# Minibinder variants against Blastocystis actin-related protein 2/3 complex subunit 5

The target is actin-related protein 2/3 complex subunit 5 from Blastocystis, possibly a single domain of it.

Target sequence: MSTSSQLSSIKNLISDVSRIEENTSKILDILNRTSDSSIPSMVSQLDDEEKPRLLKSIYIGLANPENNGKLLKWFNEISESSNIGVVVKAVNSL

Starting binder sequence: NSELEEEGLEYIKRVVEELRKKYPDFPEYIEDLEKIFGNVRGDEAGEVAEFLKKALKDPKKGIKIATEYAEKNERVATIMARVAPVLLVLAENS

This is the structural model for those sequences.
Amino acid sequence: MSTSSQLSSIKNLISDVSRIEENTSKILDILNRTSDSSIPSMVSQLDDEEKPRLLKSIYIGLANPENNGKLLKWFNEISESSNIGVVVKAVNSL
Amino acid sequence: NSELEEEGLEYIKRVVEELRKKYPDFPEYIEDLEKIFGNVRGDEAGEVAEFLKKALKDPKKGIKIATEYAEKNERVATIMARVAPVLLVLAENS
Repeated sequence: MSTSSQLSSIKNLISDVSRIEENTSKILDILNRTSDSSIPSMVSQLDDEEKPRLLKSIYIGLANPENNGKLLKWFNEISESSNIGVVVKAVNSL
Repeated sequence: NSELEEEGLEYIKRVVEELRKKYPDFPEYIEDLEKIFGNVRGDEAGEVAEFLKKALKDPKKGIKIATEYAEKNERVATIMARVAPVLLVLAENS
């Protein structure tokens, strides 16, 4: 699955806020398949509405503390690229 | 070492009790922290306790600590990444 196709799929899956929890397993599957080198570029193409939506799915995935190396890389990239409000929005939407 | 593990676990327990008293209007966030800390192994308790000493004073620094810790210990970094955002939301609501 190409980087462009992965990004389009992520954007689709997070486009409806009411379905993010429902879509979380699909979202996490894409995030775990993304190459590490692609993460910064993909995060740079998410806007300030999309970032907290994606963080919500990541946060759900981190509930299981095992084998989260990839998700932690996504978490790191989003949190570094964003203001603190993105993190607050993600936690408050839980 | 069982003494270091017990000291770490006792500190974590005391932190939860203090947060419950400080933020009586936010029981769901405290319950989330209890569930997260339920995943802390004895040999991880010291690392989590040291993290909490820093993150309680500055939750934004806690988020940075969590994201950087993945290179050392992904499981503990996951616990930190779940905890720091909750501490941030609590601090923003006080």

All structures, and all judgments of whether a replacement strengthens, weakens or preserves binding, are computed rather than measured.

## Binder helices 2, 4 and 5

The first mutant combines K60P, E74R and L88V, and its predicted binding is greatly reduced. In the starting binder, K60 in helix 4 makes no consistent contact, while in helix 5 E74 rests against target G69 and L88 against target I84, V87 and V88. The mutant cannot be placed reliably on the target. A proline within a helix, a reversed charge and a shortened hydrophobic side chain are all possible causes.

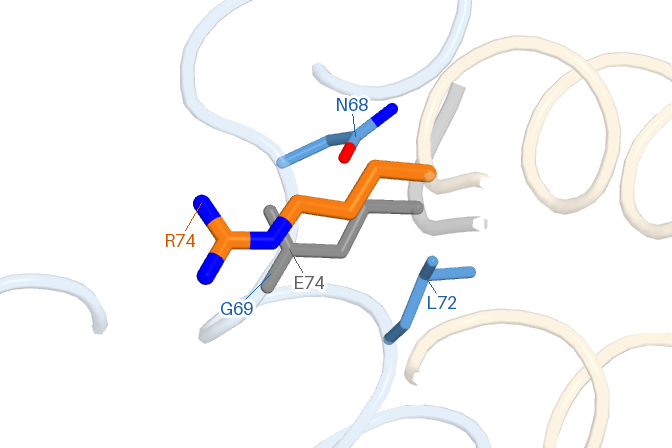
E74R is shown near target N68, G69 and L72, with the old side chain in gray, the new one in orange and target residues in blue. In every panel, a dashed line is a polar contact in that particular model; the text goes by what most predictions agree on, which may be fewer bonds.

L88P alone also has a strongly negative predicted effect, and again no dependable bound structure emerges. Proline cannot donate a backbone hydrogen bond, so it probably distorts helix 5 as well as removing the leucine from target I84, V87 and V88.

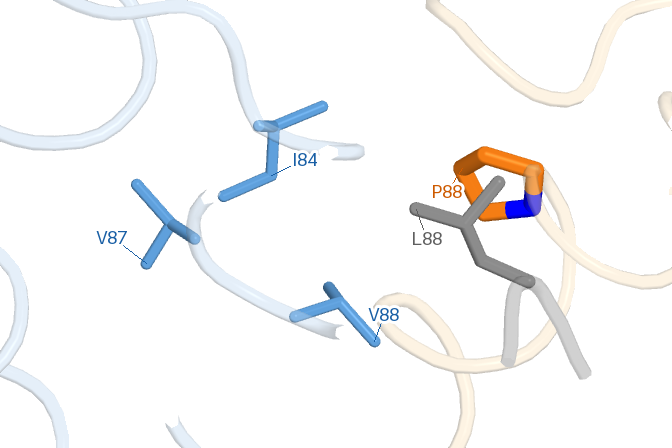
L88P is shown with target I84, V87 and V88.

With R41M, I63F and L88M together, predicted binding is reduced. Methionine at binder loop position 41 cannot keep the arginine's salt bridge to target E66. Binder F63 adds target S79 to the isoleucine's contacts with F75 and V87, but binder M88 loses target V88, and binder T78 loses its hydrogen bond to target N68. The lost polar contacts may contribute, although no replacement is isolated.

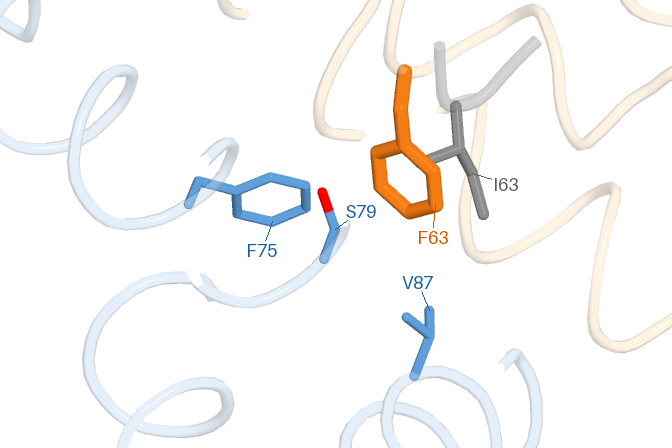
I63F is shown with target F75, S79 and V87.

I36V, in helix 2, leaves predicted binding essentially unchanged. The isoleucine only grazes target Y59, and the shorter valine has no lasting contact. The hydrogen bond from binder T67 to target N76 also disappears, apparently at little cost.

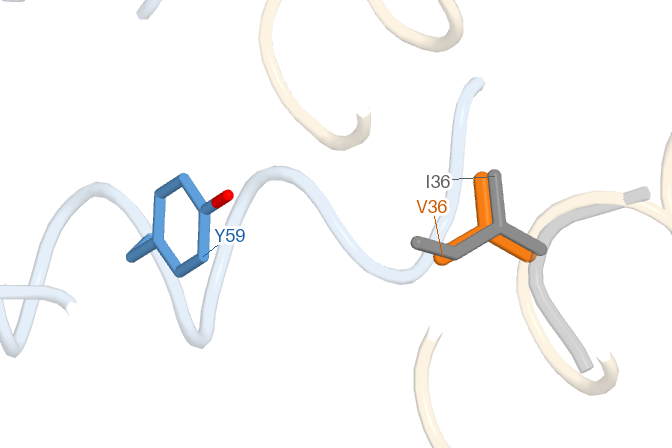
I36V is shown with target Y59.

## The contacts around target P65 to G69

For E74H, the predicted effect is strongly negative. Histidine lies against target G69 just as glutamate does, and the only loss is the T67 hydrogen bond that I36V gives up without penalty. The contacts therefore do not explain the result, though the site may prefer an acidic side chain to a ring.

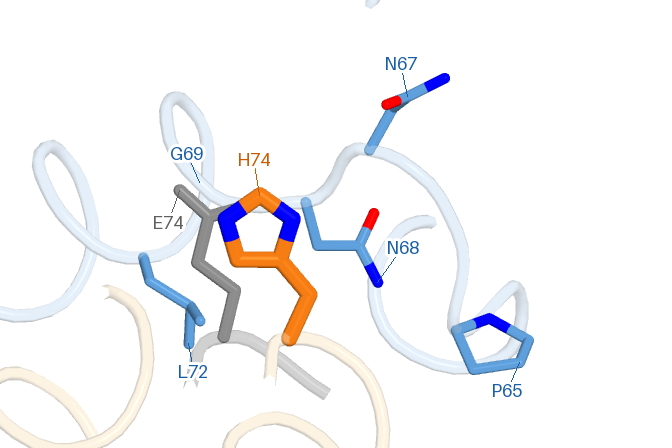
E74H is shown with target P65, N67, N68, G69 and L72.

At the next position in helix 5, R75H reduces predicted binding. The arginine lies against target P65 and forms a salt bridge with target E66. Histidine, shorter and mostly uncharged, keeps only the P65 contact, which suggests that the reach and charge of arginine matter. The binder's T67 hydrogen bond is again absent.

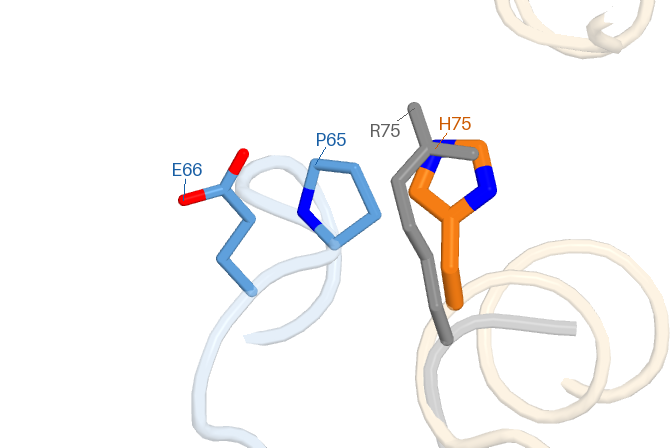
R75H is shown with target P65 and E66.

## The surface around target Y59 and F75

P85L improves predicted binding, and this mutant replaces the starting binder as the best design so far. The proline in helix 5 touches target F75 and V87, whereas leucine reaches target L55, Y59, F75 and V88. It probably fills this hydrophobic surface better and may also make the helix more regular. Elsewhere, binder D32 gains a hydrogen bond to target Y59 and binder Y29 settles against target N92, while binder L88 loses target I84 and V87.

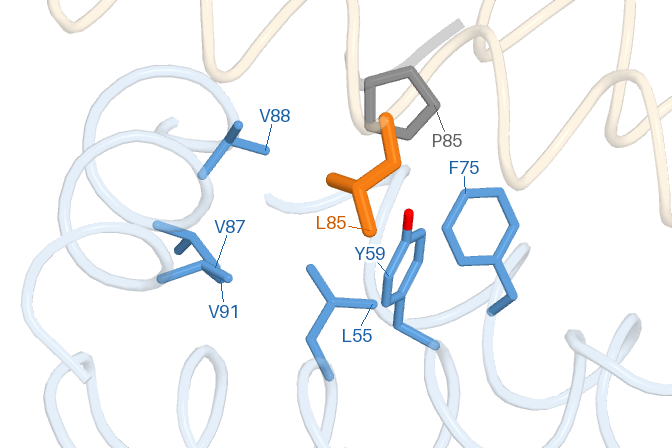
P85L is shown with target L55, Y59, F75, V87, V88 and V91.

Adding Y29L, K60R and E74P greatly reduces predicted binding. Binder R60 gains a hydrogen bond to the backbone of target S82, but L29, in helix 2, cannot make the tyrosine's hydrogen bond to target N92. Binder P74 leaves target G69 and only brushes P65 and L72, and the hydrogen bonds from binder D32 and R82 to target Y59 are lost. Given the E74H result, position 74 is a plausible but unconfirmed cause.

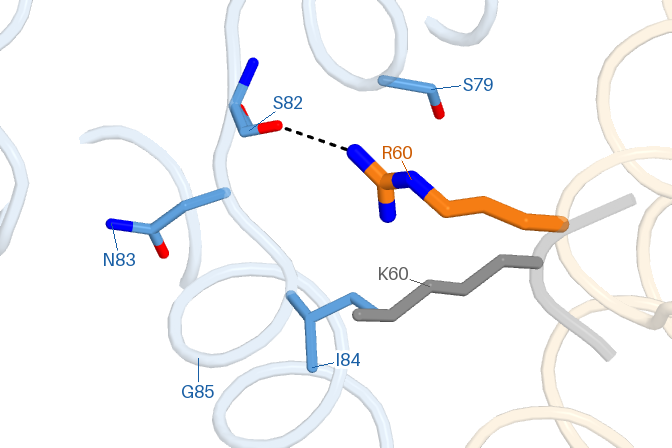
K60R is shown with target S79, S82, N83, I84 and G85.

A81L has a positive predicted effect and joins P85L in the best design so far. Both alanine and leucine contact target F75 from helix 5, but the larger leucine presumably covers more of the aromatic ring. Binder A70 now meets target L72, binder L85 reaches target V91, and binder R82 hydrogen-bonds to the backbone of target A63. The improvement comes despite lost contacts at binder Y29, D32 and I63.

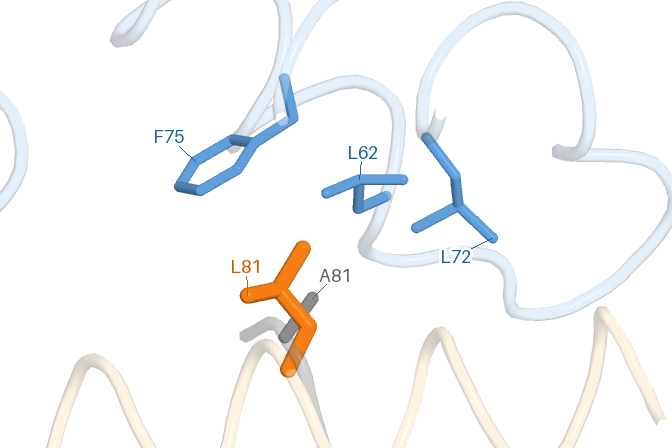
A81L is shown with target L62, L72 and F75.

## The margins of the interface

Predicted binding is greatly reduced in the mutant carrying Y29K, R75K and A84G. Binder K29 loses the hydrogen bond to target N92. Binder K75 remains positive but hardly reaches target P65, and neither it nor binder R41 forms a salt bridge with target E66. Binder position 84 makes no regular contact before or after, though glycine could loosen helix 5. The loss at E66 echoes R75H, but the three effects cannot be separated.

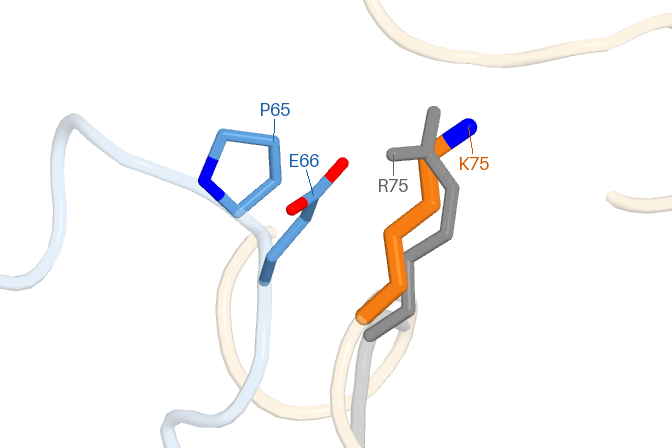
R75K is shown with target P65 and E66.

Y29Q, T67Y and V89G together leave predicted binding about the same, and they are not retained. Binder Y67, in helix 4, trades the threonine's hydrogen bond to target N76 for packing against target L72, K73 and N76. Binder Q29 loses target N92, G89 scarcely reaches the valine's partner, target V91, and binder A70 leaves target L72. These contacts are either dispensable or offset by the tyrosine.

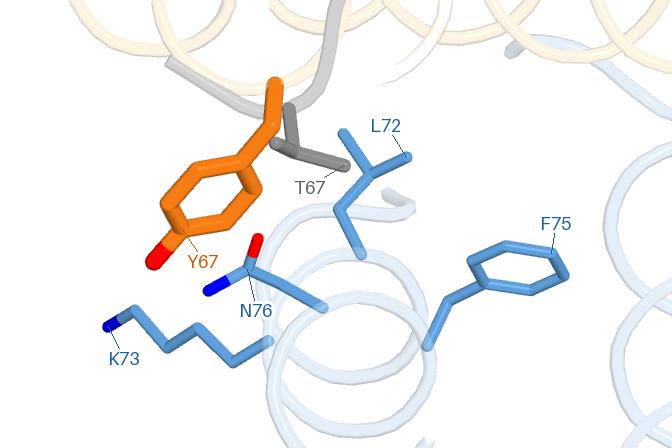
T67Y is shown with target L72, K73, F75 and N76.

L9R has a neutral predicted effect. Neither side chain engages the target from this position in helix 1, consistent with the lack of change.

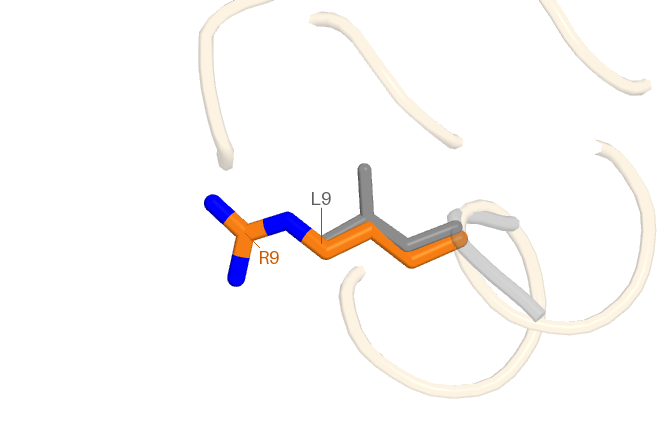
L9R is shown, with no target residue close enough to be drawn.

Predicted binding is also unchanged with K60E, which is not kept at this stage. Lysine and glutamate both lie against target I84, probably through their nonpolar carbons, so the sign of the charge seems unimportant. A salt bridge between binder K64 and target E80 is lost without evident penalty.

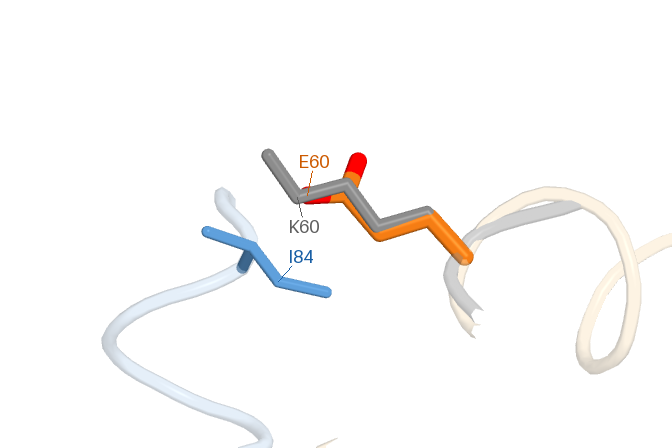
K60E is shown with target I84.

The combination of D32E, K60E and V89A improves predicted binding, and all three enter the best design so far. In helix 2, D32 has no stable contact in the preceding design, whereas the longer E32 both packs against target Y59 and hydrogen-bonds to it. Binder E60 keeps target I84, and binder A89 keeps target V91. Binder I63 and T67 regain target F75, and binder L88 shifts from target I84 to V91, while binder Y29 loses its hydrogen bond. Because K60E alone is neutral, the gain more likely comes from D32E, V89A or the combination.

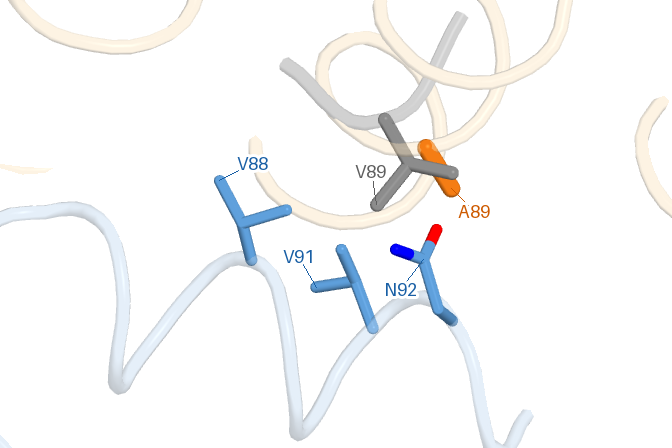
V89A is shown with target V88, V91 and N92.

## Along helix 5

The mutant with E60K, E74D and A89L shows no clear change in predicted binding and is not carried forward. In the best design so far, binder E74 hydrogen-bonds to the backbone of target G69. Aspartate keeps that bond and adds one to the backbone of target N68, so a shorter acid appears acceptable. Binder K60 stays on target I84, and binder L89 extends from target V91 to N92 and L94, but binder I63 and T67 lose target F75.

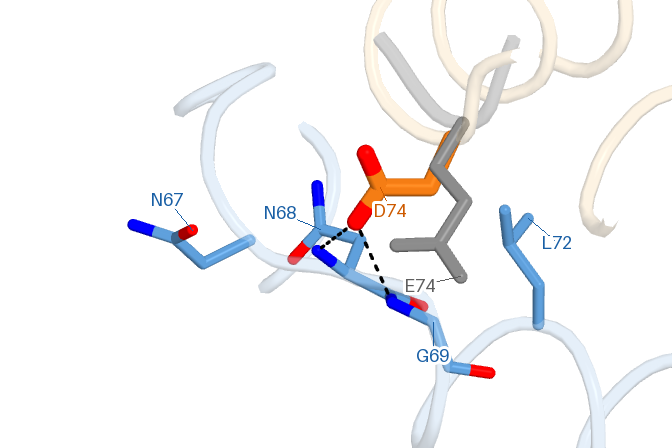
E74D is shown with target N67, N68, G69 and L72.

E74Y greatly reduces predicted binding. Tyrosine lies against target G69 and L72 but does not make the glutamate's backbone hydrogen bond. Together with the histidine and aspartate results, this suggests that the site needs a carboxylate to accept hydrogen bonds from the target backbone, and that extra packing is no substitute.

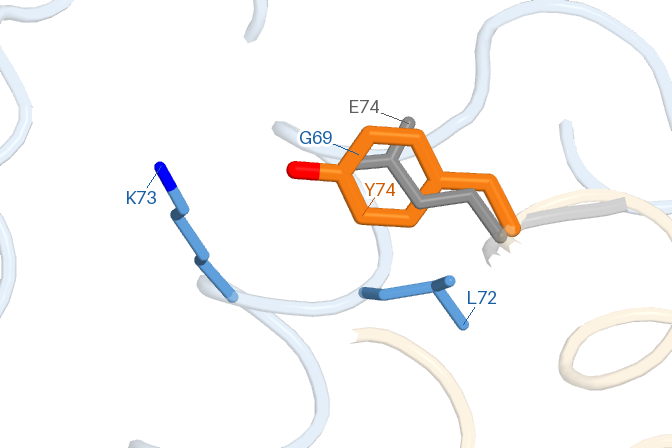
E74Y is shown with target G69, L72 and K73.

R41N, A77I and T78S together have a strongly negative predicted effect. Binder I77 makes fuller contact with target L72 than alanine does. Binder S78 keeps target L62 and the hydrogen bond to target N68 but, lacking the threonine's methyl group, loses target P65, as does binder N39. Neither N41 nor R75 of the binder forms a salt bridge with target E66. A weaker hold on this target loop is a likely explanation, though no single replacement can be blamed.

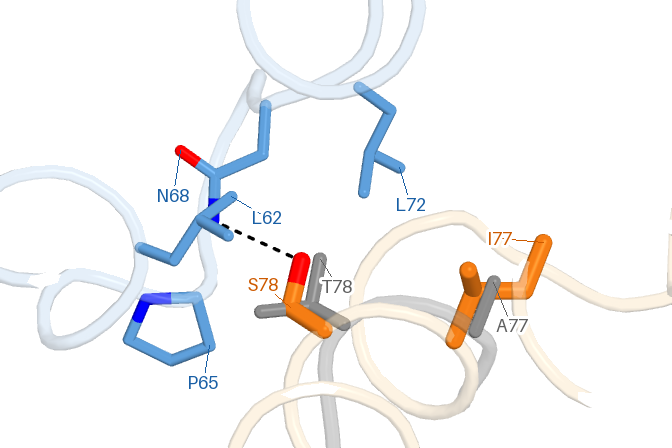
T78S and A77I are shown with target L62, P65, N68 and L72.

With E60K, L81A and A89L, predicted binding is reduced. Binder K60 still touches target I84, A81 still touches target F75, and L89 adds target V88 to V91. Binder Y29 regains its hydrogen bond, but binder N39, R41 and T67 lose target P65, E66 and F75, respectively. E60K and A89L are tolerated alongside E74D, and A81L is beneficial alone, so the return to alanine is the most probable cause.

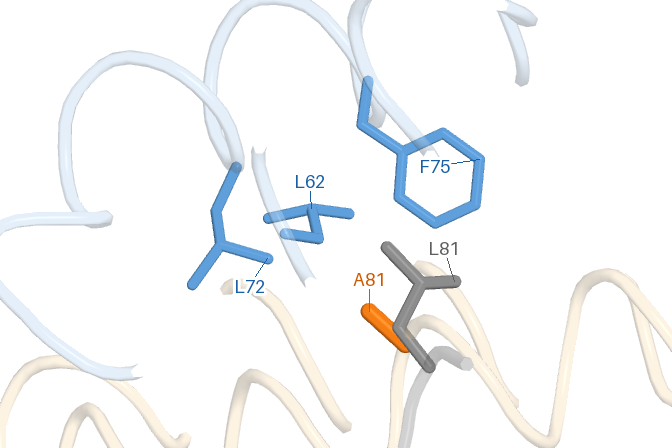
L81A is shown with target L62, L72 and F75.

## The resulting interface

The best design overall carries D32E, K60E, A81L, P85L and V89A. Its predicted binding is greatly improved over the starting binder, and its interface is modelled with confidence.

Final binder sequence: NSELEEEGLEYIKRVVEELRKKYPDFPEYIEELEKIFGNVRGDEAGEVAEFLKKALKDPEKGIKIATEYAEKNERVATIMLRVALVLLALAENS

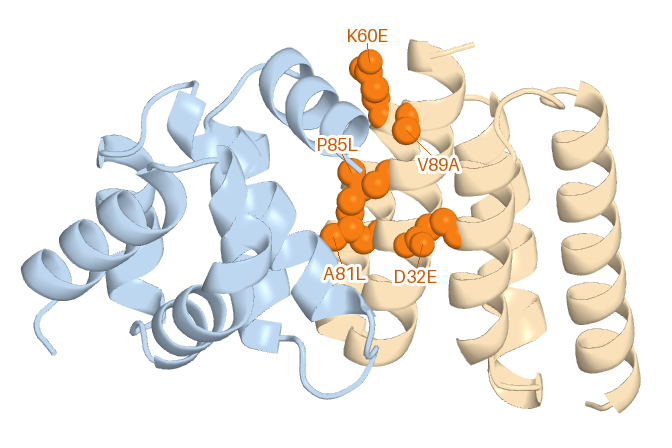
The whole final complex is shown with the target in pale blue, the binder in pale orange and the side chains that differ from the start as orange spheres.

## What the target wants from a binder

The predictions favor an intact helix 5 that lays hydrophobic side chains across target Y59, F75 and V91. Leucines at binder positions 81 and 85 have the clearest support, since each improves predicted binding as a single replacement. Binder I63, R82 and L88 border this surface, and E32 offers a hydrogen bond to target Y59, although its contribution is not isolated.

Around target P65 to G69, the predictions favor specific polar groups: an acid at binder position 74 for the target backbone, and arginine at 75 for target E66. Binder R41 and T78 also seem worth keeping, though they are changed only in combinations. Binder positions 9, 36 and 89 appear more tolerant, and position 60 accepts either charge.

The predictions argue against proline within helix 5, histidine or tyrosine at binder position 74, a return to alanine at 81, and replacements that give up the salt bridges to target E66.